Minibinder variants against a NADAR domain protein

The target, a NADAR domain-containing protein from the Terrabacteria group: MTIYFYIAQENPYGCFSNFAYYGFELDGKWWSTSEHYYQTQKFITTEPDWALRISRAKTPTEAAKMGRDRSHLLRSDWEEVKDAIMTKAVLKKFQTHKQLSDILLATGDELIVENSPVDYYWGCGRDGTGKNRLGEILMNVRAILLKDESKKQELK

The starting minibinder, of 90 residues: GLFDFLAERTLKFFPTLPKTTSLEEIAEIFPQVIAQLMAEAEGFTDKDVLDIIRRVIRKAKKSDDVNIKKLLIVAENEEKKVEKKIKKEQ

Computed backbone of the complex, before any changes:
């Protein structure tokens, strides 16, 4: 069965949301959510003061709104790097929290879909035709974590 | 429309919570759910937030679910907060 997630407070898969409060260390800093990391990276080279303010946003909602503020200059390579940046954040989030890695591995081979009504790139959109890149990243992270578990079994 | 869709998505969520969920827990969760739904959409205003909350209130009045009854109380309080915020901005 396809696994749908969206609202961060949903059980058991709300924790897949970039808005879920599962923090991690990346690039020498602590990040409250993957959303904070993702939105901050949009401006790290072009507007470092704005990037710093995004990283300190009280909520992932505020970080997202700040990241979409068109009065600030987006890094010129954003469209080329955004998937890799999201992958890096999501991987570290799931590596940091065993509870999360257990939930993700328990999904087996199931298709994972971000059921966002408005996001057609990261999610499936209202009509389900979106690209679902976040779901694809989660399934890729699942495969990486599975390989790590297999290597641990071999070394025992 | 989109606002009805968002209100319906909100109303589908709260019955999935345990029936023992407190009013205080729902008061914490509801603003976060609304904020998440709004944060992905460009151009949403406090008036749009108010519209969605009012749709939630209308739909909640039609339900007998114990968590939806608690949600109704919370949503009416949140409506007042957003109304005050809009007045300060005018």
């Amino acid at each position: 069965m396809t696994i749908y997630f969206y609202i961060a407070q949903e059980n058991p898969y709300g924790c897949f949301s970039n808005f879920a409060y599962y923090g991690f260390e990346l690039d020498g800093k602590w990040w409250s959510t993957s959303e904070h990391y993702y939105q901050t990276q949009k401006f790290i080279t072009t507007e470092p003061d704005w990037a710093l303010r995004i990283s300190r946003a009280k909520t992932p909602t505020e970080a997202a709104k700040m990241g979409r503020d068109r009065s600030h200059l987006l890094r010129s390579d954003w469209e080329e790097v955004k998937d890799a940046i999201m992958t890096k954040a999501v991987l570290k989030k799931f590596q940091t929290h065993k509870q999360l890695s257990d939930i993700l591995l328990a999904t087996g081979d199931e298709l994972i879909v971000e059921n966002s009504p408005v996001d057609y790139y990261w999610g499936c959109g209202r009509d389900g035709t979106g690209k679902n890149r976040l779901g694809e990243i989660l399934m890729n992270v699942r495969a990486i974590l599975l390989k790590d578990e297999s290597k641990k079994q071999e070394l025992k | 429309g989109l606002f009805d869709f968002l209100a319906e998505r909100t109303l589908k969520f709260f019955p999935t919570l345990p029936k023992t969920t407190s009013l205080e827990e729902i008061a914490e969760i509801f603003p976060q759910v609304i904020a998440q739904l709004m944060a992905e959409a460009e151009g949403f205003t406090d008036k749009d937030v108010l519209d969605i909350i009012r749709r939630v209130i209308r739909k909640a009045k039609k339900s007998d679910d114990v968590n939806i009854k608690k949600l109704l109380i919370v949503a009416e309080n949140e409506e007042k907060k957003v109304e005050k915020k809009i007045k300060k901005e005018q």

The site is mostly loops, including target residues Y6 to E10, S17, F19, R70, N115 to V118 and R126, beside a helical stretch from T61 to R68. The binder meets it mainly with helices 1 and 2. All structures and binding outcomes here come from computation, not experiment. Each variant is compared with its parent, the best design so far.

1. Does F13Q/L37M improve or spoil binding, given that binder F13 in helix 1 rests on target I7, Q9 and E10, and binder L37 in helix 2 on target Y6? It is predicted to spoil it. The glutamine touches only target I7, while the methionine keeps Y6 and adds P117. Losing the broad aromatic surface is a likely cause, though neither mutation is tested alone.

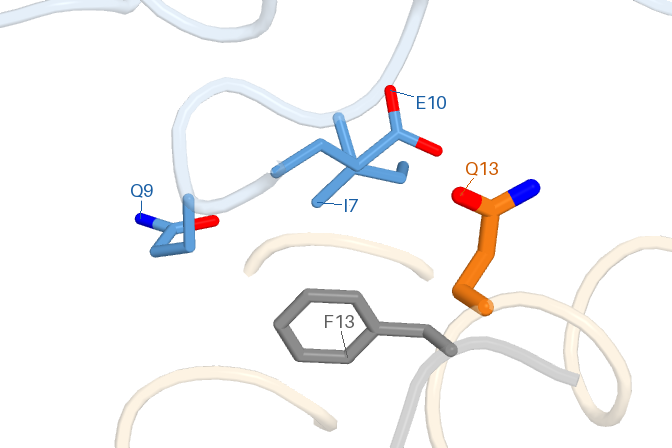
F13Q beside target I7, Q9 and E10, with the old side chain gray, the new one orange and target residues blue. Here and below, any dashes link polar atoms that lie close in one sampled model; the text follows the consensus of the predictions, so the two can differ.

2. Binder Q36, in helix 2, hydrogen-bonds to target S17 and the backbone of Y6 and A8, while binder A39 meets target F19, T61 and R68. Is binding weaker or stronger with Q36K/A39N? Far weaker, by prediction. The lysine trades those bonds for a salt bridge to target E114, and the asparagine bonds to target E35 and Q39. These new pairings apparently cannot replace the original fit.

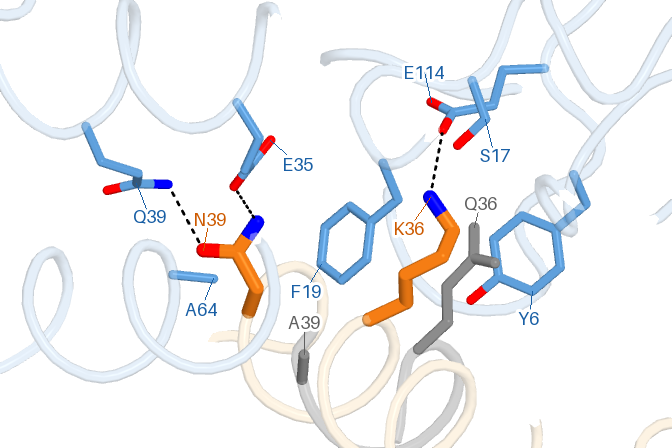
Q36K/A39N among target Y6, S17, F19, E35, Q39, A64 and E114.

3. R9M/Q36L replaces the same glutamine and binder R9, which bonds from helix 1 to the backbone of target N115. Which binds more tightly, variant or parent? Neither; they look equivalent in the model. The methionine lies against target Y6 and P117, and the leucine against Y6, I7 and F19. Nonpolar packing may offset the lost hydrogen bonds. The parent stays.

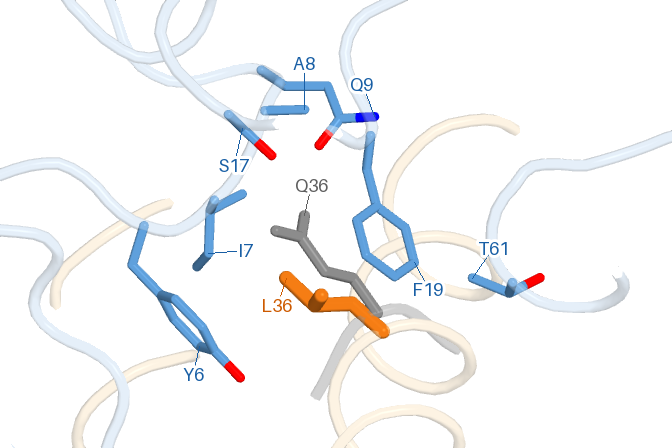
Q36L among target Y6, I7, A8, Q9, S17, F19 and T61.

4. Binder Q32, in helix 2, hydrogen-bonds to target Q9, and binder loop residue E42 forms a salt bridge with target R70. Does Q32R/E42R count as stronger, weaker or unchanged? A weaker binder is predicted. Binder R32 only grazes target Q9, and binder R42 sets a positive charge beside target R70. Both the lost bond and the repulsion may contribute.

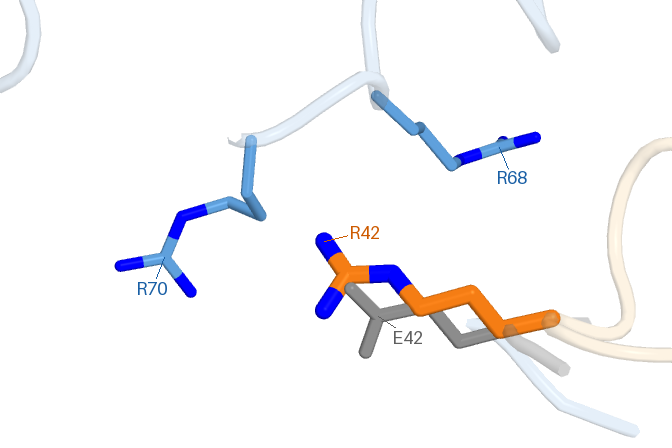
E42R near target R68 and R70.

5. Does L6F, replacing a helix 1 leucine that rests on target P117, cost any binding? No, it gains predicted binding and becomes the parent. The ring merely brushes target Y6, but binder L2 picks up target P117 and binder L37 moves from target Y6 to V118. Binder Q36 loses hydrogen bonds, so the contacts do not clearly explain the gain.

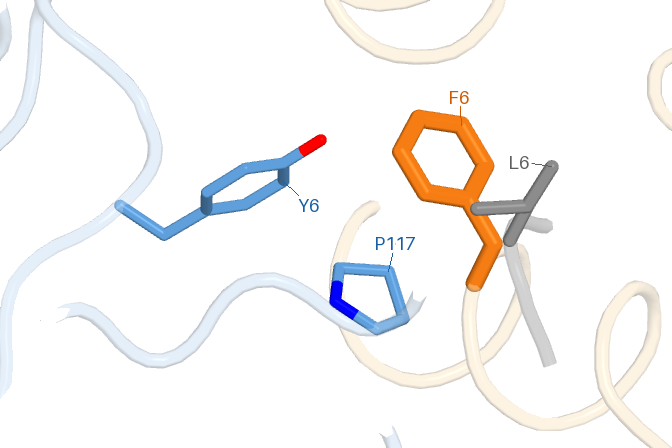
L6F beside target Y6 and P117.

6. Binder L2, in helix 1, now touches target P117, V118 and R126, while binder loop residue F44 skims target V118. Does L2F/F44L tend to help or harm binding? It harms predicted binding greatly. The new phenylalanine keeps the same partners, the new leucine makes no lasting contact, and binder L37 loses target V118. These small changes leave so large a drop unexplained.

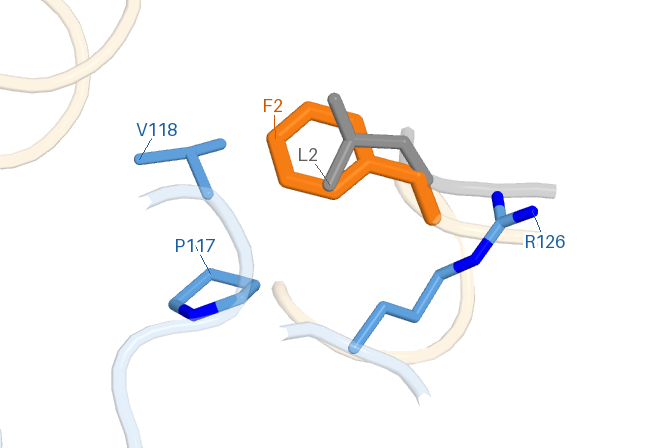
L2F beside target P117, V118 and R126.

7. In helix 2, binder A35 sits against target T61 and binder L37 against target V118. Weaker or stronger with A35G/L37H? Stronger in the model, and both mutations carry forward. The glycine hardly contacts the target, while the histidine lies against target Y6 and hydrogen-bonds to it, as binder E40 ceases to. Binder Q36 regains its bonds to target A8 and S17. A polar ring may suit the tyrosine, and glycine may let the helix settle, but their shares cannot be separated.

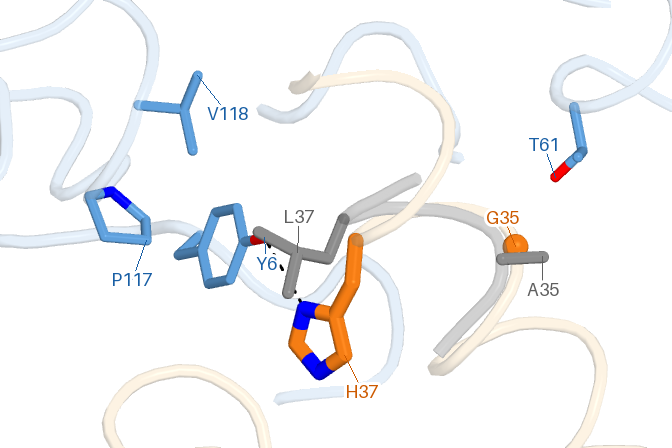
A35G/L37H with target Y6, T61, P117 and V118.

8. Binder M38, in helix 2, only grazes target K65. Which holds the target more tightly, M38D or the parent? The parent, by a wide predicted margin. The aspartate bonds to target S116 but lies near the acidic E114 and D119. The binder shifts, and its Q36 loses its bonds to the target backbone. Charge repulsion probably drives the disruption.

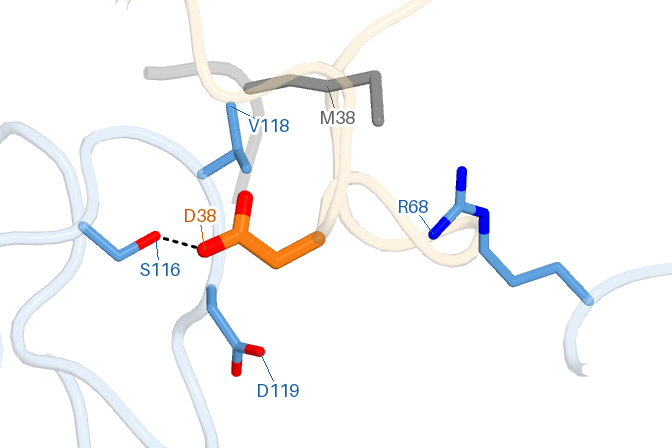
M38D near target R68, S116, V118 and D119, with the old binder overlaid on the new pose.

9. Binder Q36 again bonds to target Y6, A8 and S17 and touches F19. Where does Q36V belong: stronger, weaker or no change? It is a far weaker binder, as computed. Valine still touches target Y6 and F19, but the hydrogen bonds go, as does the one from binder R9 to the target N115 backbone. Short and branched near the backbone, valine probably cannot compensate as leucine may have in R9M/Q36L.

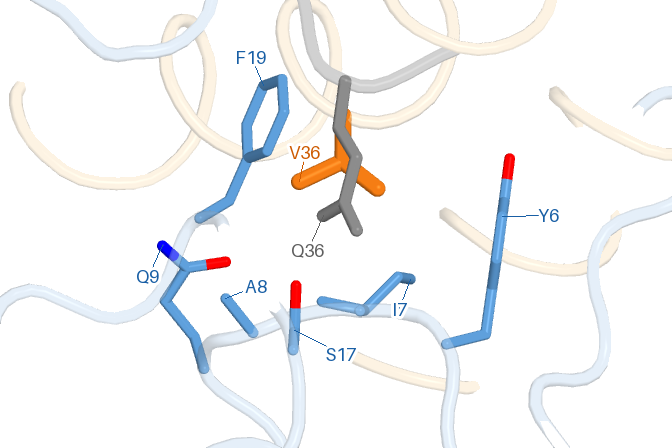
Q36V among target Y6, I7, A8, Q9, S17 and F19.

10. Is there a price for R9K, which replaces the arginine hydrogen-bonded to target N115? No, predicted binding holds, and the parent is kept. The lysine scarcely reaches target I7 and N115, suggesting that the arginine's bonds add little.

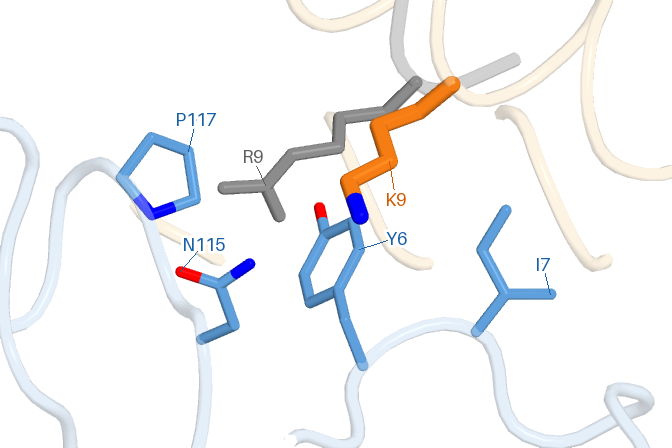
R9K near target Y6, I7, N115 and P117.

11. Binder F5, in helix 1, leans on target P117 and R126. Does F5I improve or spoil binding? It improves predicted binding and becomes the parent. Isoleucine keeps both partners, binder R9 gains target P117, and binder Q36 exchanges bonds to target Y6 and S17 for one to target Q9. A smaller nonpolar side chain may seat the helix better against the proline.

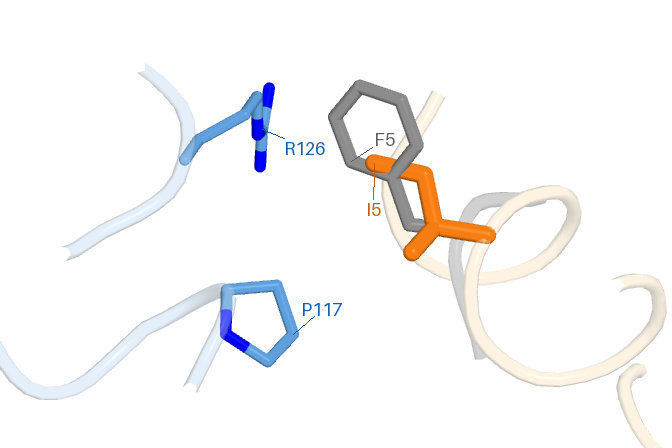
F5I beside target P117 and R126.

12. Binder R9 now contacts target Y6, N115 and P117, and binder loop residue A41 lightly touches target R68 and V118. Is R9V/A41D weaker or stronger? Weaker, the model says. The valine meets target Y6 and I7 but gives up N115 and P117, the aspartate stays marginal, and binder L2 also loses target P117. Reduced packing on the proline, valine's poor fit to helices or the added charge could be responsible.

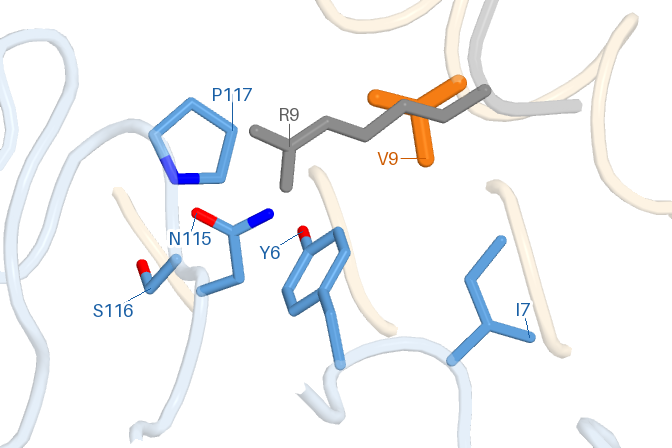
R9V with target Y6, I7, N115, S116 and P117.

13. A41V/I52L changes that same alanine and a helix 3 isoleucine with no lasting target contact. Which binds more tightly, variant or parent? The variant is predicted to, and it becomes the parent. Neither new side chain engages the target much, but binder H37 gains target I7, and binder A39 and F44 gain target T61. The benefit looks indirect, perhaps through packing within the binder.

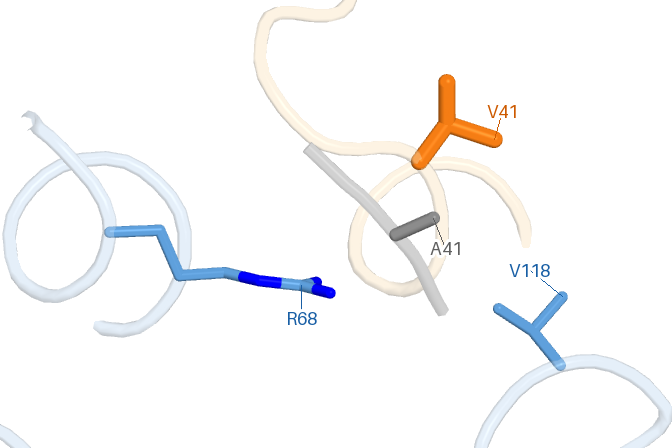
A41V near target R68 and V118.

14. Binder E89, in helix 4, lies away from the target. Should E89Q be classed as stronger, weaker or unchanged? Unchanged in the prediction, so the parent stays. The glutamine is also out of reach, which probably makes the lost charge irrelevant.

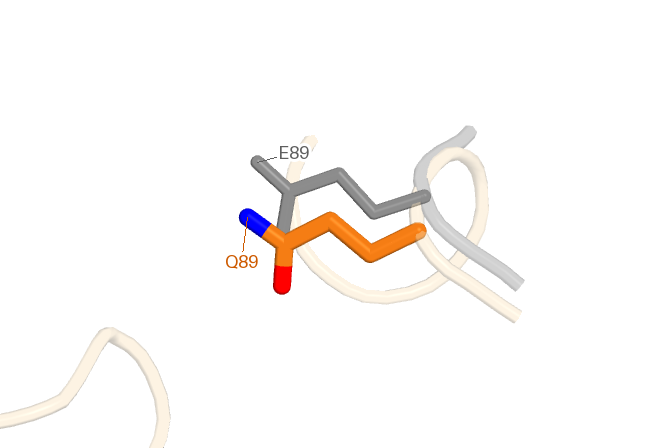
E89Q, with no target residue close enough to draw.

15. Binder F13 covers target I7, Q9 and E10, and binder V33 in helix 2 also touches target I7. Does F13S/V33L cost anything? Yes, much predicted binding is lost. The serine bonds to target E10 but leaves I7 and Q9, the leucine keeps I7, and binder H37 loses its bond to target Y6. As with F13Q/L37M, the missing ring is a likely but unisolated cause.

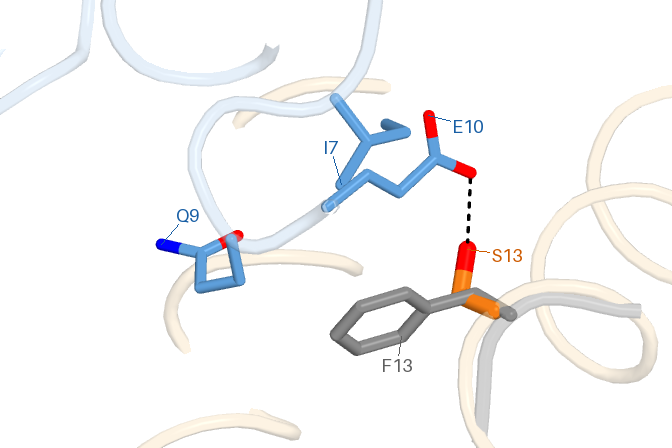
F13S beside target I7, Q9 and E10.

The best design carries F5I/L6F/A35G/L37H/A41V/I52L and is predicted to bind far better than the start: GLFDIFAERTLKFFPTLPKTTSLEEIAEIFPQVIGQHMAEVEGFTDKDVLDLIRRVIRKAKKSDDVNIKKLLIVAENEEKKVEKKIKKEQ

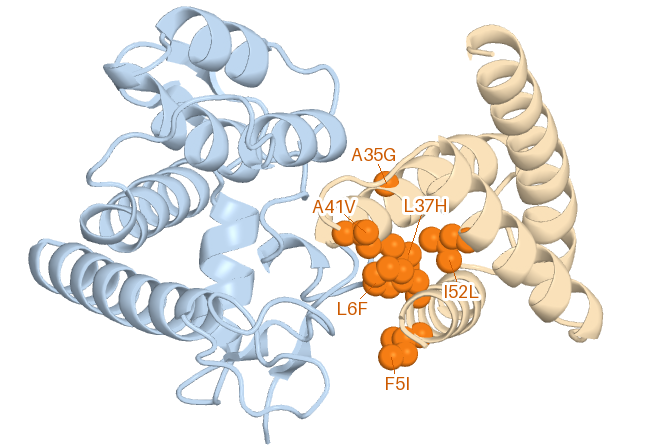
The final complex, with the target pale blue, the binder pale orange and side chains that differ from the start as orange spheres.

What does this target want from a binder? In helix 1, the predictions favor nonpolar L2, I5 and F6 around target P117, and aromatic F13 over target I7 to E10, while binder position 9 accepts arginine or lysine. In helix 2, they favor Q36 bonding into the target's loops, with leucine tolerated alongside R9M, and small G35 together with H37, whose polar ring meets target Y6. They also favor keeping binder A39 small and E42 acidic opposite target R70, with the binder's V41/L52 pair as support. They disfavor valine at binder position 36 and aspartate at 38, near target E114 and D119. Less certainly, since the mutations come in pairs, they argue against losing the ring at binder position 13, placing positive charge at 32, 36 or 42, and making L2F/F44L or R9V/A41D.